Substitutions in a minibinder against a RinA family regulator

A tyrosine on a target helix, beside a basic arginine, lies within a site that mixes hydrophobic and charged side chains. The target is a RinA family phage transcriptional regulator from Clostridia, or possibly one domain of it, and the binder is a helical protein of 66 residues. All structures and binding effects here are computed rather than measured, and may be mistaken.

Target sequence: MKAEDFRRVEAWLYSIPRLEIAIKNLQMELEKLDTKAASPPRWMSNLSGAPVTGGNLDSRQARWVEFMDEYPVRRAEIMQDIQDRLRQLQCFRRVMELLREENAQYAQLVRKKYLEKVQPDRVIWENHLFVSKATFYRMRIYVVEAFYECLPGQFPHRNAS

Starting binder: GAEALFERVKELHRQASEAQREYFDHLLEAAARAMRGLSGEWLEEELEDIIDVMEEELEKHRRRNA

Computed backbone of the complex, before any changes:
Amino acid sequence: MKAEDFRRVEAWLYSIPRLEIAIKNLQMELEKLDTKAASPPRWMSNLSGAPVTGGNLDSRQARWVEFMDEYPVRRAEIMQDIQDRLRQLQCFRRVMELLREENAQYAQLVRKKYLEKVQPDRVIWENHLFVSKATFYRMRIYVVEAFYECLPGQFPHRNAS
Amino acid sequence: GAEALFERVKELHRQASEAQREYFDHLLEAAARAMRGLSGEWLEEELEDIIDVMEEELEKHRRRNA
């Protein structure tokens, strides 16, 4: 495994706790979008059925039509973002289960280092895993490599929106 | 200080055999991450721990090849 890929997997592992928050925020945005689409402006009940042109009422109608034209695309984008993050969590959980079945200390290392962010690393091997420092660094490499198959080219890098 | 310890890590990295190269690359990265994320006593202790691991590994390799 190249050093760059190792860094990307570790960064991804550190990001896992934020995925749940990100999903919740996207679900809220989806609900707001759906609520807006289900709540047409009151002036819509007074429409004659003819196309509307010009004026302040015409501008409000044009903005609503534009919103409704964009709504399915925007909704699909939010749904895809949610599904991508759910897929990442599913992959993380499956590898965690495999690691735990192989050696419970692997799963403990991942939880303490990347989810709980315990520092420095000495606290983890002395107080939680009870292994030598040499064993800890070999375990760290092993668990990071186990997650590598979940990451490359399959997940968007975390970016600010 | 921490800079001297990190220079020691780089020196030990240069001593890695071909068989140890990948492992020592990861230990060097661990030291570099510590330099970015820790300071003071915690940084120095983590660097010293990494140095100990590298020195022990080099000593084991010498014994097997002697």

The binder meets the target through its second and third helices and the loop between them. Each trial modifies the incumbent, the best design so far, and is compared with it.

The first trial substitutes V to F at position 53, where the third helix rests against target K133, A134 and Y137. The variant is predicted to lose a large amount of affinity. No reliable complex emerges, possibly because the ring is too bulky for the space valine fills.

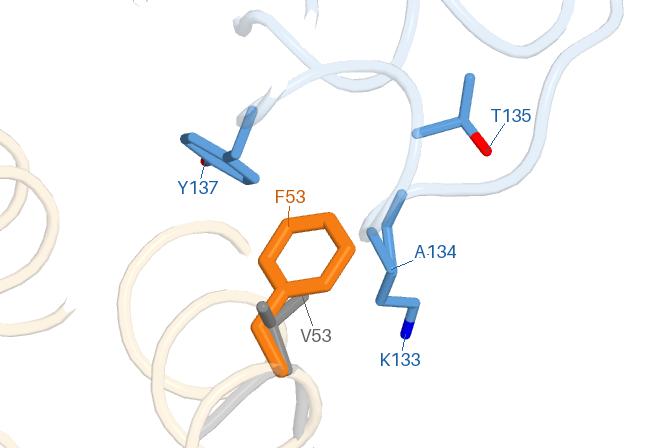
V to F at position 53, overlaid on the earlier pose near K133, A134 and Y137, with the old side chain gray, the new one orange and target residues blue. Only one of the repeated predictions is pictured each time, with dashes for its possible hydrogen bonds; a bond that most other predictions lack is treated as absent in the text.

R to Q at position 33 replaces a second-helix arginine that pairs with target E10, touches Y14 and lies near R140. The binder ends up with far better predicted binding and becomes the incumbent. Q33 hydrogen bonds to both E10 and R140, and binder H26 gains contact with target M1. A neutral amide can serve both charges, probably relieving repulsion between the arginines.

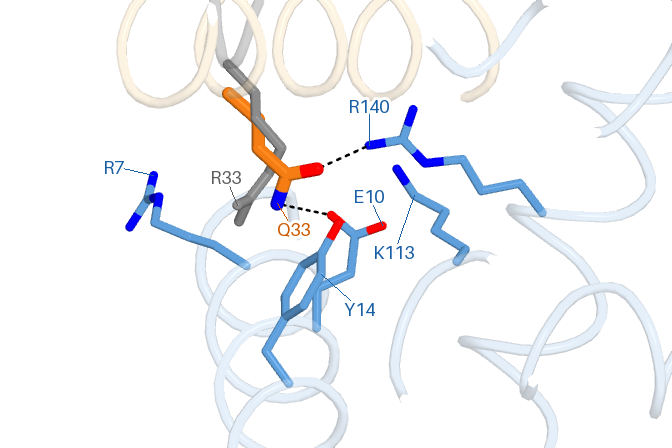
R to Q at position 33, with target E10, Y14 and R140.

The next trial combines E to P at position 18, E to M at 45 and K to E at 60. Only E45 reaches the target, grazing R122. These substitutions are predicted to strengthen binding, and all are carried forward. M45 lies against R122, plausibly along its aliphatic stem, while P18 and E60 make no lasting contact. Their separate contributions are unresolved.

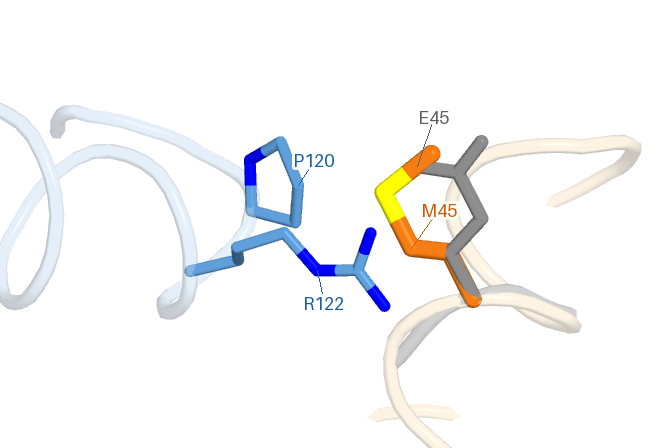
E to M at position 45, with target P120 and R122.

G to H at position 37, L to M at 38 and E to T at 57 alter a glancing contact with target Q119, a fuller one with Q119, and a salt bridge to R138, respectively. The variant is expected to fall short of the incumbent. H37 gains contact with target Y14 and a backbone hydrogen bond with Q119, and M38 also reaches P120, but T57 disengages. The lost salt bridge may outweigh the additions.

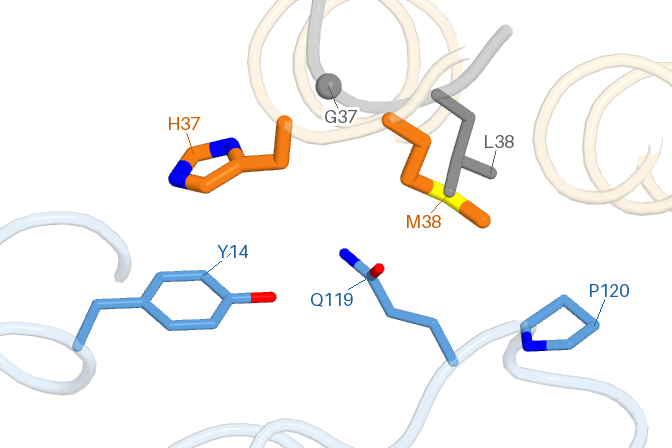
L to M at position 38 and G to H at 37, with target Y14, Q119 and P120.

Y to F at position 23 accompanies H to V at 26 and R to M at 36. Y23 touches target R138 and I141, H26 touches F6 and I141, and R36 sits near the like-charged R7. Predicted affinity stays about level, and the incumbent stands. F23 and V26 keep those partners, while M36 makes no persistent contact. Nonpolar side chains appear sufficient here, although opposing effects could cancel.

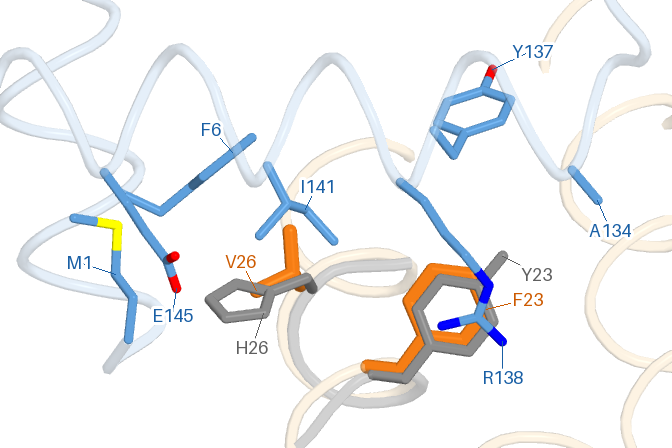
H to V at position 26 and Y to F at 23, with target F6, R138 and I141.

E to L at position 46 removes a third-helix glutamate that hydrogen bonds to the backbone of target D121, despite lying near its negative side chain. The substitution is predicted to reduce affinity sharply. The complex cannot be modelled reliably, suggesting that the hydrogen bond, which leucine cannot supply, outweighs the repulsion.

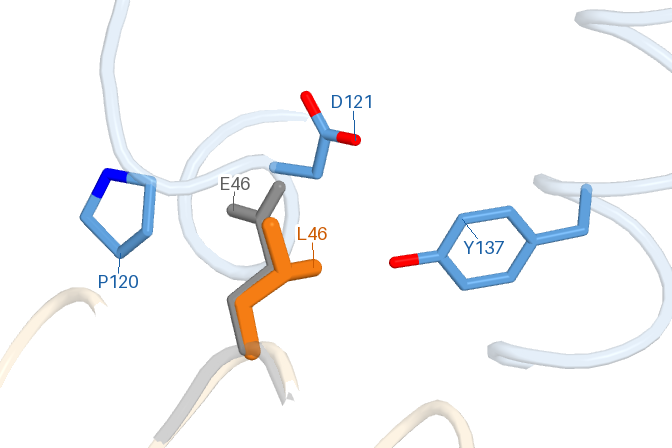
E to L at position 46, overlaid on the earlier pose near target P120, D121 and Y137.

Q to T at position 33, M to E at 45 and D to E at 52 change the residues engaging target E10 and R140, R122, and K133, respectively. The binder ends up with much weaker predicted binding. T33 loses both hydrogen bonds, E45 only skims R122, and E52 retains the salt bridge to K133. Threonine is probably too short, though its effect is not isolated.

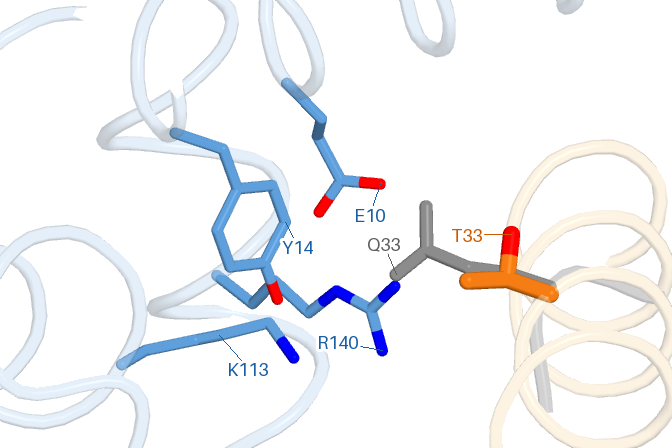
Q to T at position 33, with target E10 and R140.

A to G at position 30 removes a second-helix methyl group that brushes target Y137 and R140. This is predicted to weaken binding. G30 grazes only R140, and although binder H26 gains a backbone hydrogen bond with R140, Q33 loses its bond to that residue. Glycine may loosen the helix.

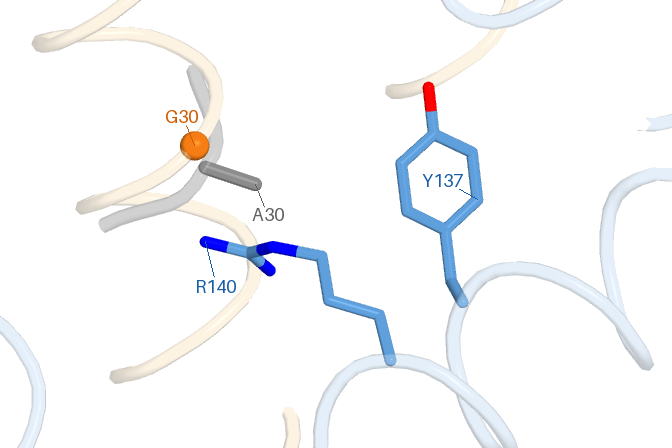
A to G at position 30, with target Y137 and R140.

Y to F at position 23 returns with E to W at 29 and E to W at 57. Y23 contacts target R138 and I141, and the glutamates pair with R7 and R138, respectively. The variant is expected to fall far below the incumbent. No dependable binding mode is found. Since F23 was tolerated in another combination, bulky rings replacing the salt bridges are the likelier cause.

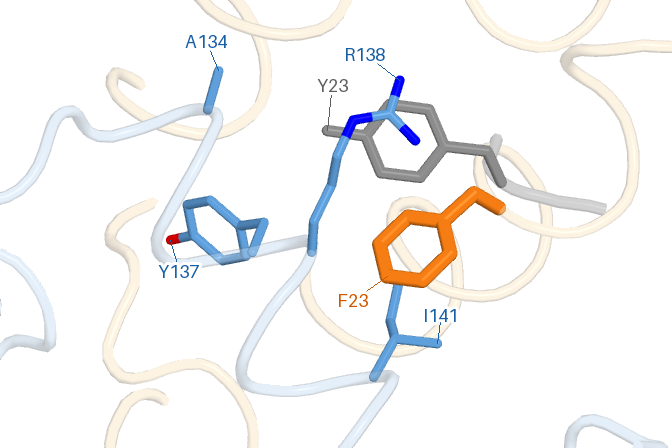
Y to F at position 23, overlaid on the earlier pose near target R138 and I141.

H to L at position 26 changes the residue facing target F6 and I141. Predicted affinity moves upward, and this variant becomes the incumbent. L26 keeps both partners and adds target A3, which binder E29 now also touches. Leucine probably suits this hydrophobic patch better than the more polar histidine.

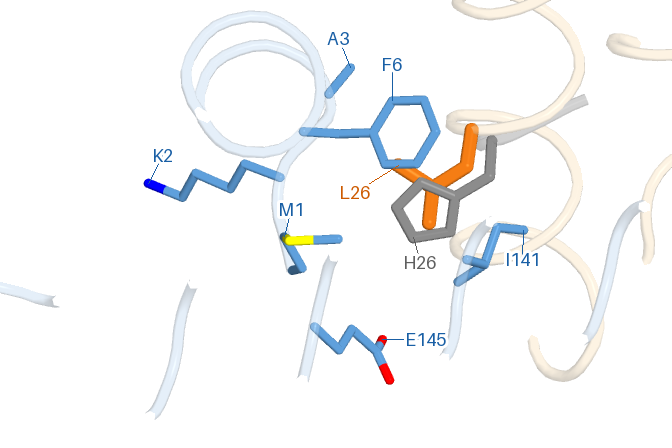
H to L at position 26, with target A3, F6 and I141.

L to Q at position 26, Q to W at 33 and W to S at 42 alter contacts with that patch, with target E10 and R140, and with Q119 and P120, respectively. The combination is predicted to be strongly affinity-reducing. Its placement is uncertain, and reduced hydrophobic contact or lost hydrogen bonds could each contribute.

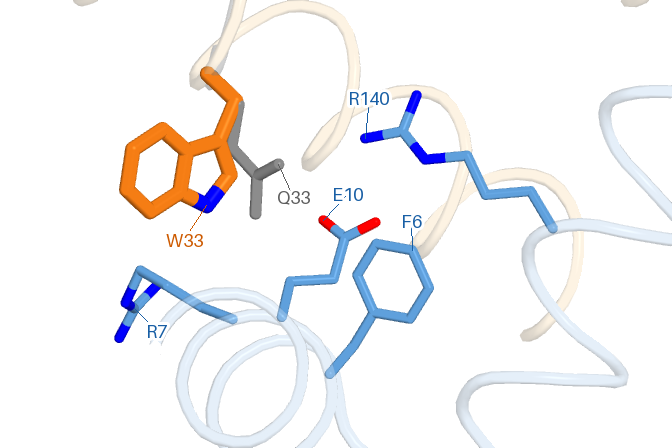
Q to W at position 33, overlaid on the earlier pose near target E10 and R140.

A to M at position 30 joins L to M at 38 and D to L at 49. A30 skims target Y137 and R140, L38 touches Q119, and D49 pairs with R122 and K133 while contacting W125. Predicted binding ends up far worse. No credible complex results. Removing the acid from between basic residues is a plausible cause, as is crowding at position 30.

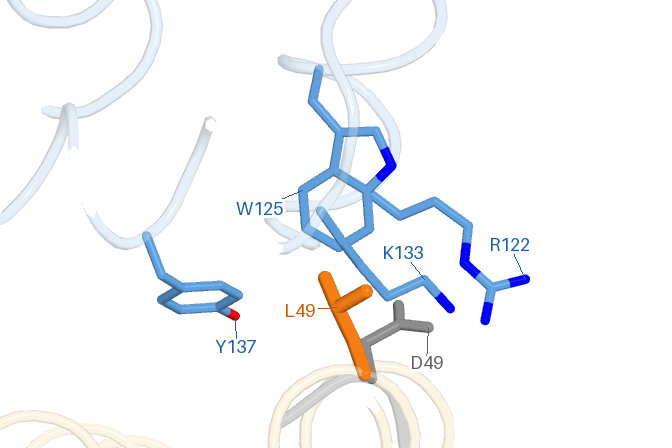
D to L at position 49, overlaid on the earlier pose near target R122, W125 and K133.

E to A at position 29, E to R at 46 and E to Q at 57 remove acids that engage target R7, the D121 backbone and R138, respectively. They are predicted to weaken binding greatly. The binder has no well-defined placement, perhaps because it loses these anchors and brings positive charge to a largely basic site.

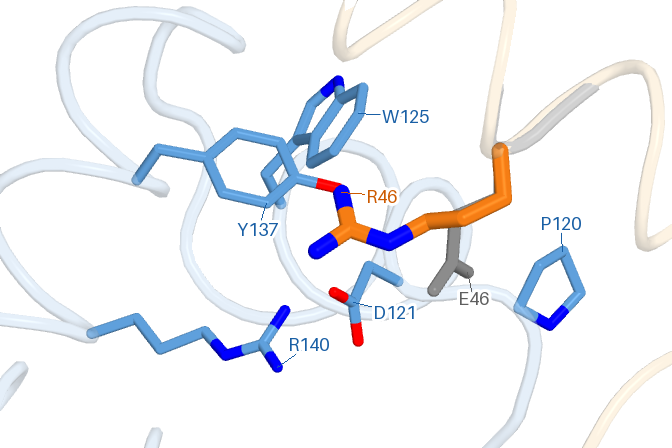
E to R at position 46, overlaid on the earlier pose near target D121, Y137 and R140.

A to L at position 30 enlarges the side chain that skims target Y137 and R140. The variant is expected to bind less well than the incumbent. L30 contacts both and target F6, but binder L26 loses A3. The added bulk may shift the helix.

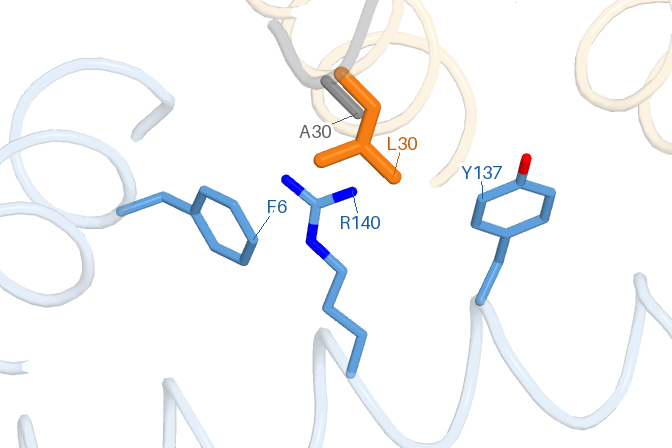
A to L at position 30, with target F6, Y137 and R140.

A to Q at position 30 puts a polar side chain beside the same target residues. Predicted affinity moves downward. Q30 touches F6, Y137 and R140 and hydrogen bonds to R140, so contacts alone do not explain the decline. With glycine and leucine also disfavored, this position appears to need a small, helix-supporting residue.

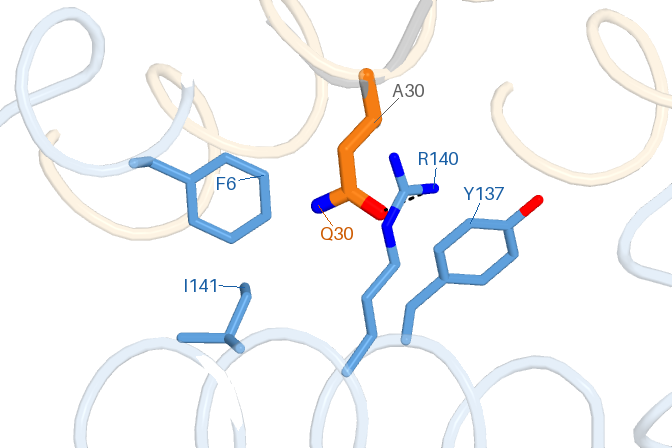
A to Q at position 30, with target F6, Y137 and R140.

D to Q at position 49, V to N at 53 and E to Y at 57 alter the third helix where it meets target R122, W125, K133, A134 and R138. The modelled change is a large loss of affinity. No trustworthy structure of the complex emerges. Both acids are gone and a nonpolar contact turns polar, so the cause may be shared.

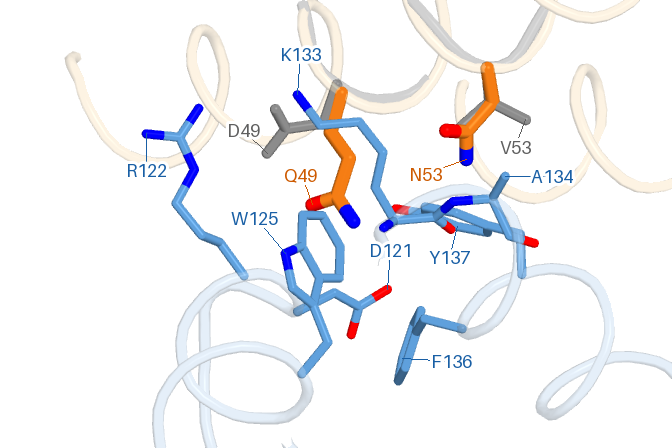
D to Q at position 49 and V to N at 53, overlaid on the earlier pose near target R122, K133 and A134.

L to M at position 38, now alone, changes the loop residue against target Q119. Predicted binding ends up about as before, and the incumbent stays. M38 keeps that contact, which suggests that the earlier losses involving it arose from the accompanying substitutions.

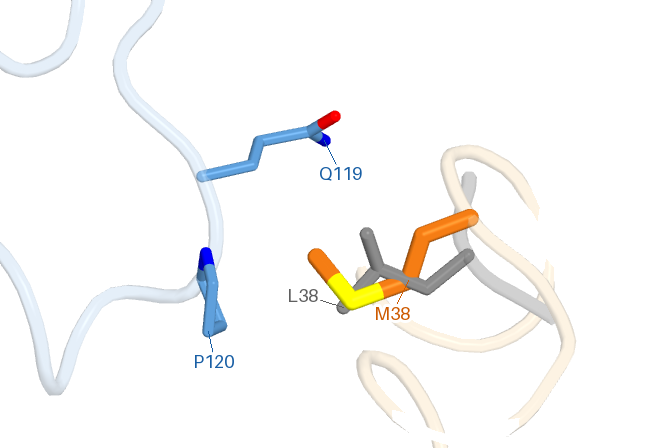
L to M at position 38, with target Q119 and P120.

The overall best design carries P18, L26, Q33, M45 and E60. It is predicted to bind far better than the starting binder, with a confidently modelled interface.

Final binder: GAEALFERVKELHRQASPAQREYFDLLLEAAAQAMRGLSGEWLEMELEDIIDVMEEELEEHRRRNA

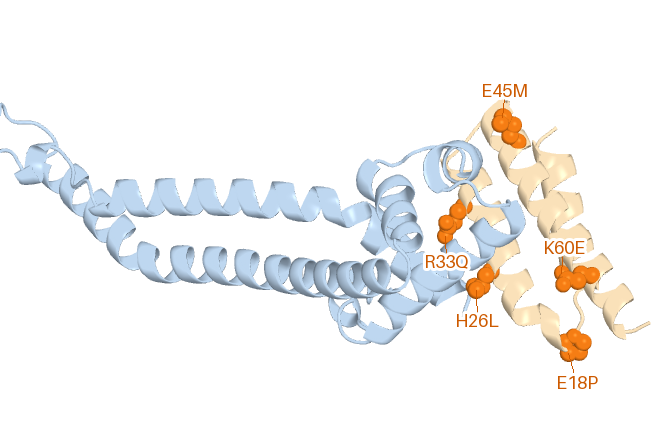
The final complex, with the target pale blue, the binder pale orange and side chains that differ from the start as orange spheres.

On the second helix, the predictions favor glutamine at 33 to bridge target E10 and R140, leucine at 26 against A3, F6 and I141, and alanine at 30. On the third, they favor glutamate at 46 for the D121 backbone and compact valine at 53. Binder acids at 29, 49 and 57, facing target R7, R122, K133 and R138, appear worth keeping, as do W42 and M45, although all were changed only in combinations. Position 38 accepts leucine or methionine. The predictions disfavor arginine at 33, glycine or larger side chains at 30, leucine at 46 and an aromatic ring at 53, and they do not reward added contacts for their own sake.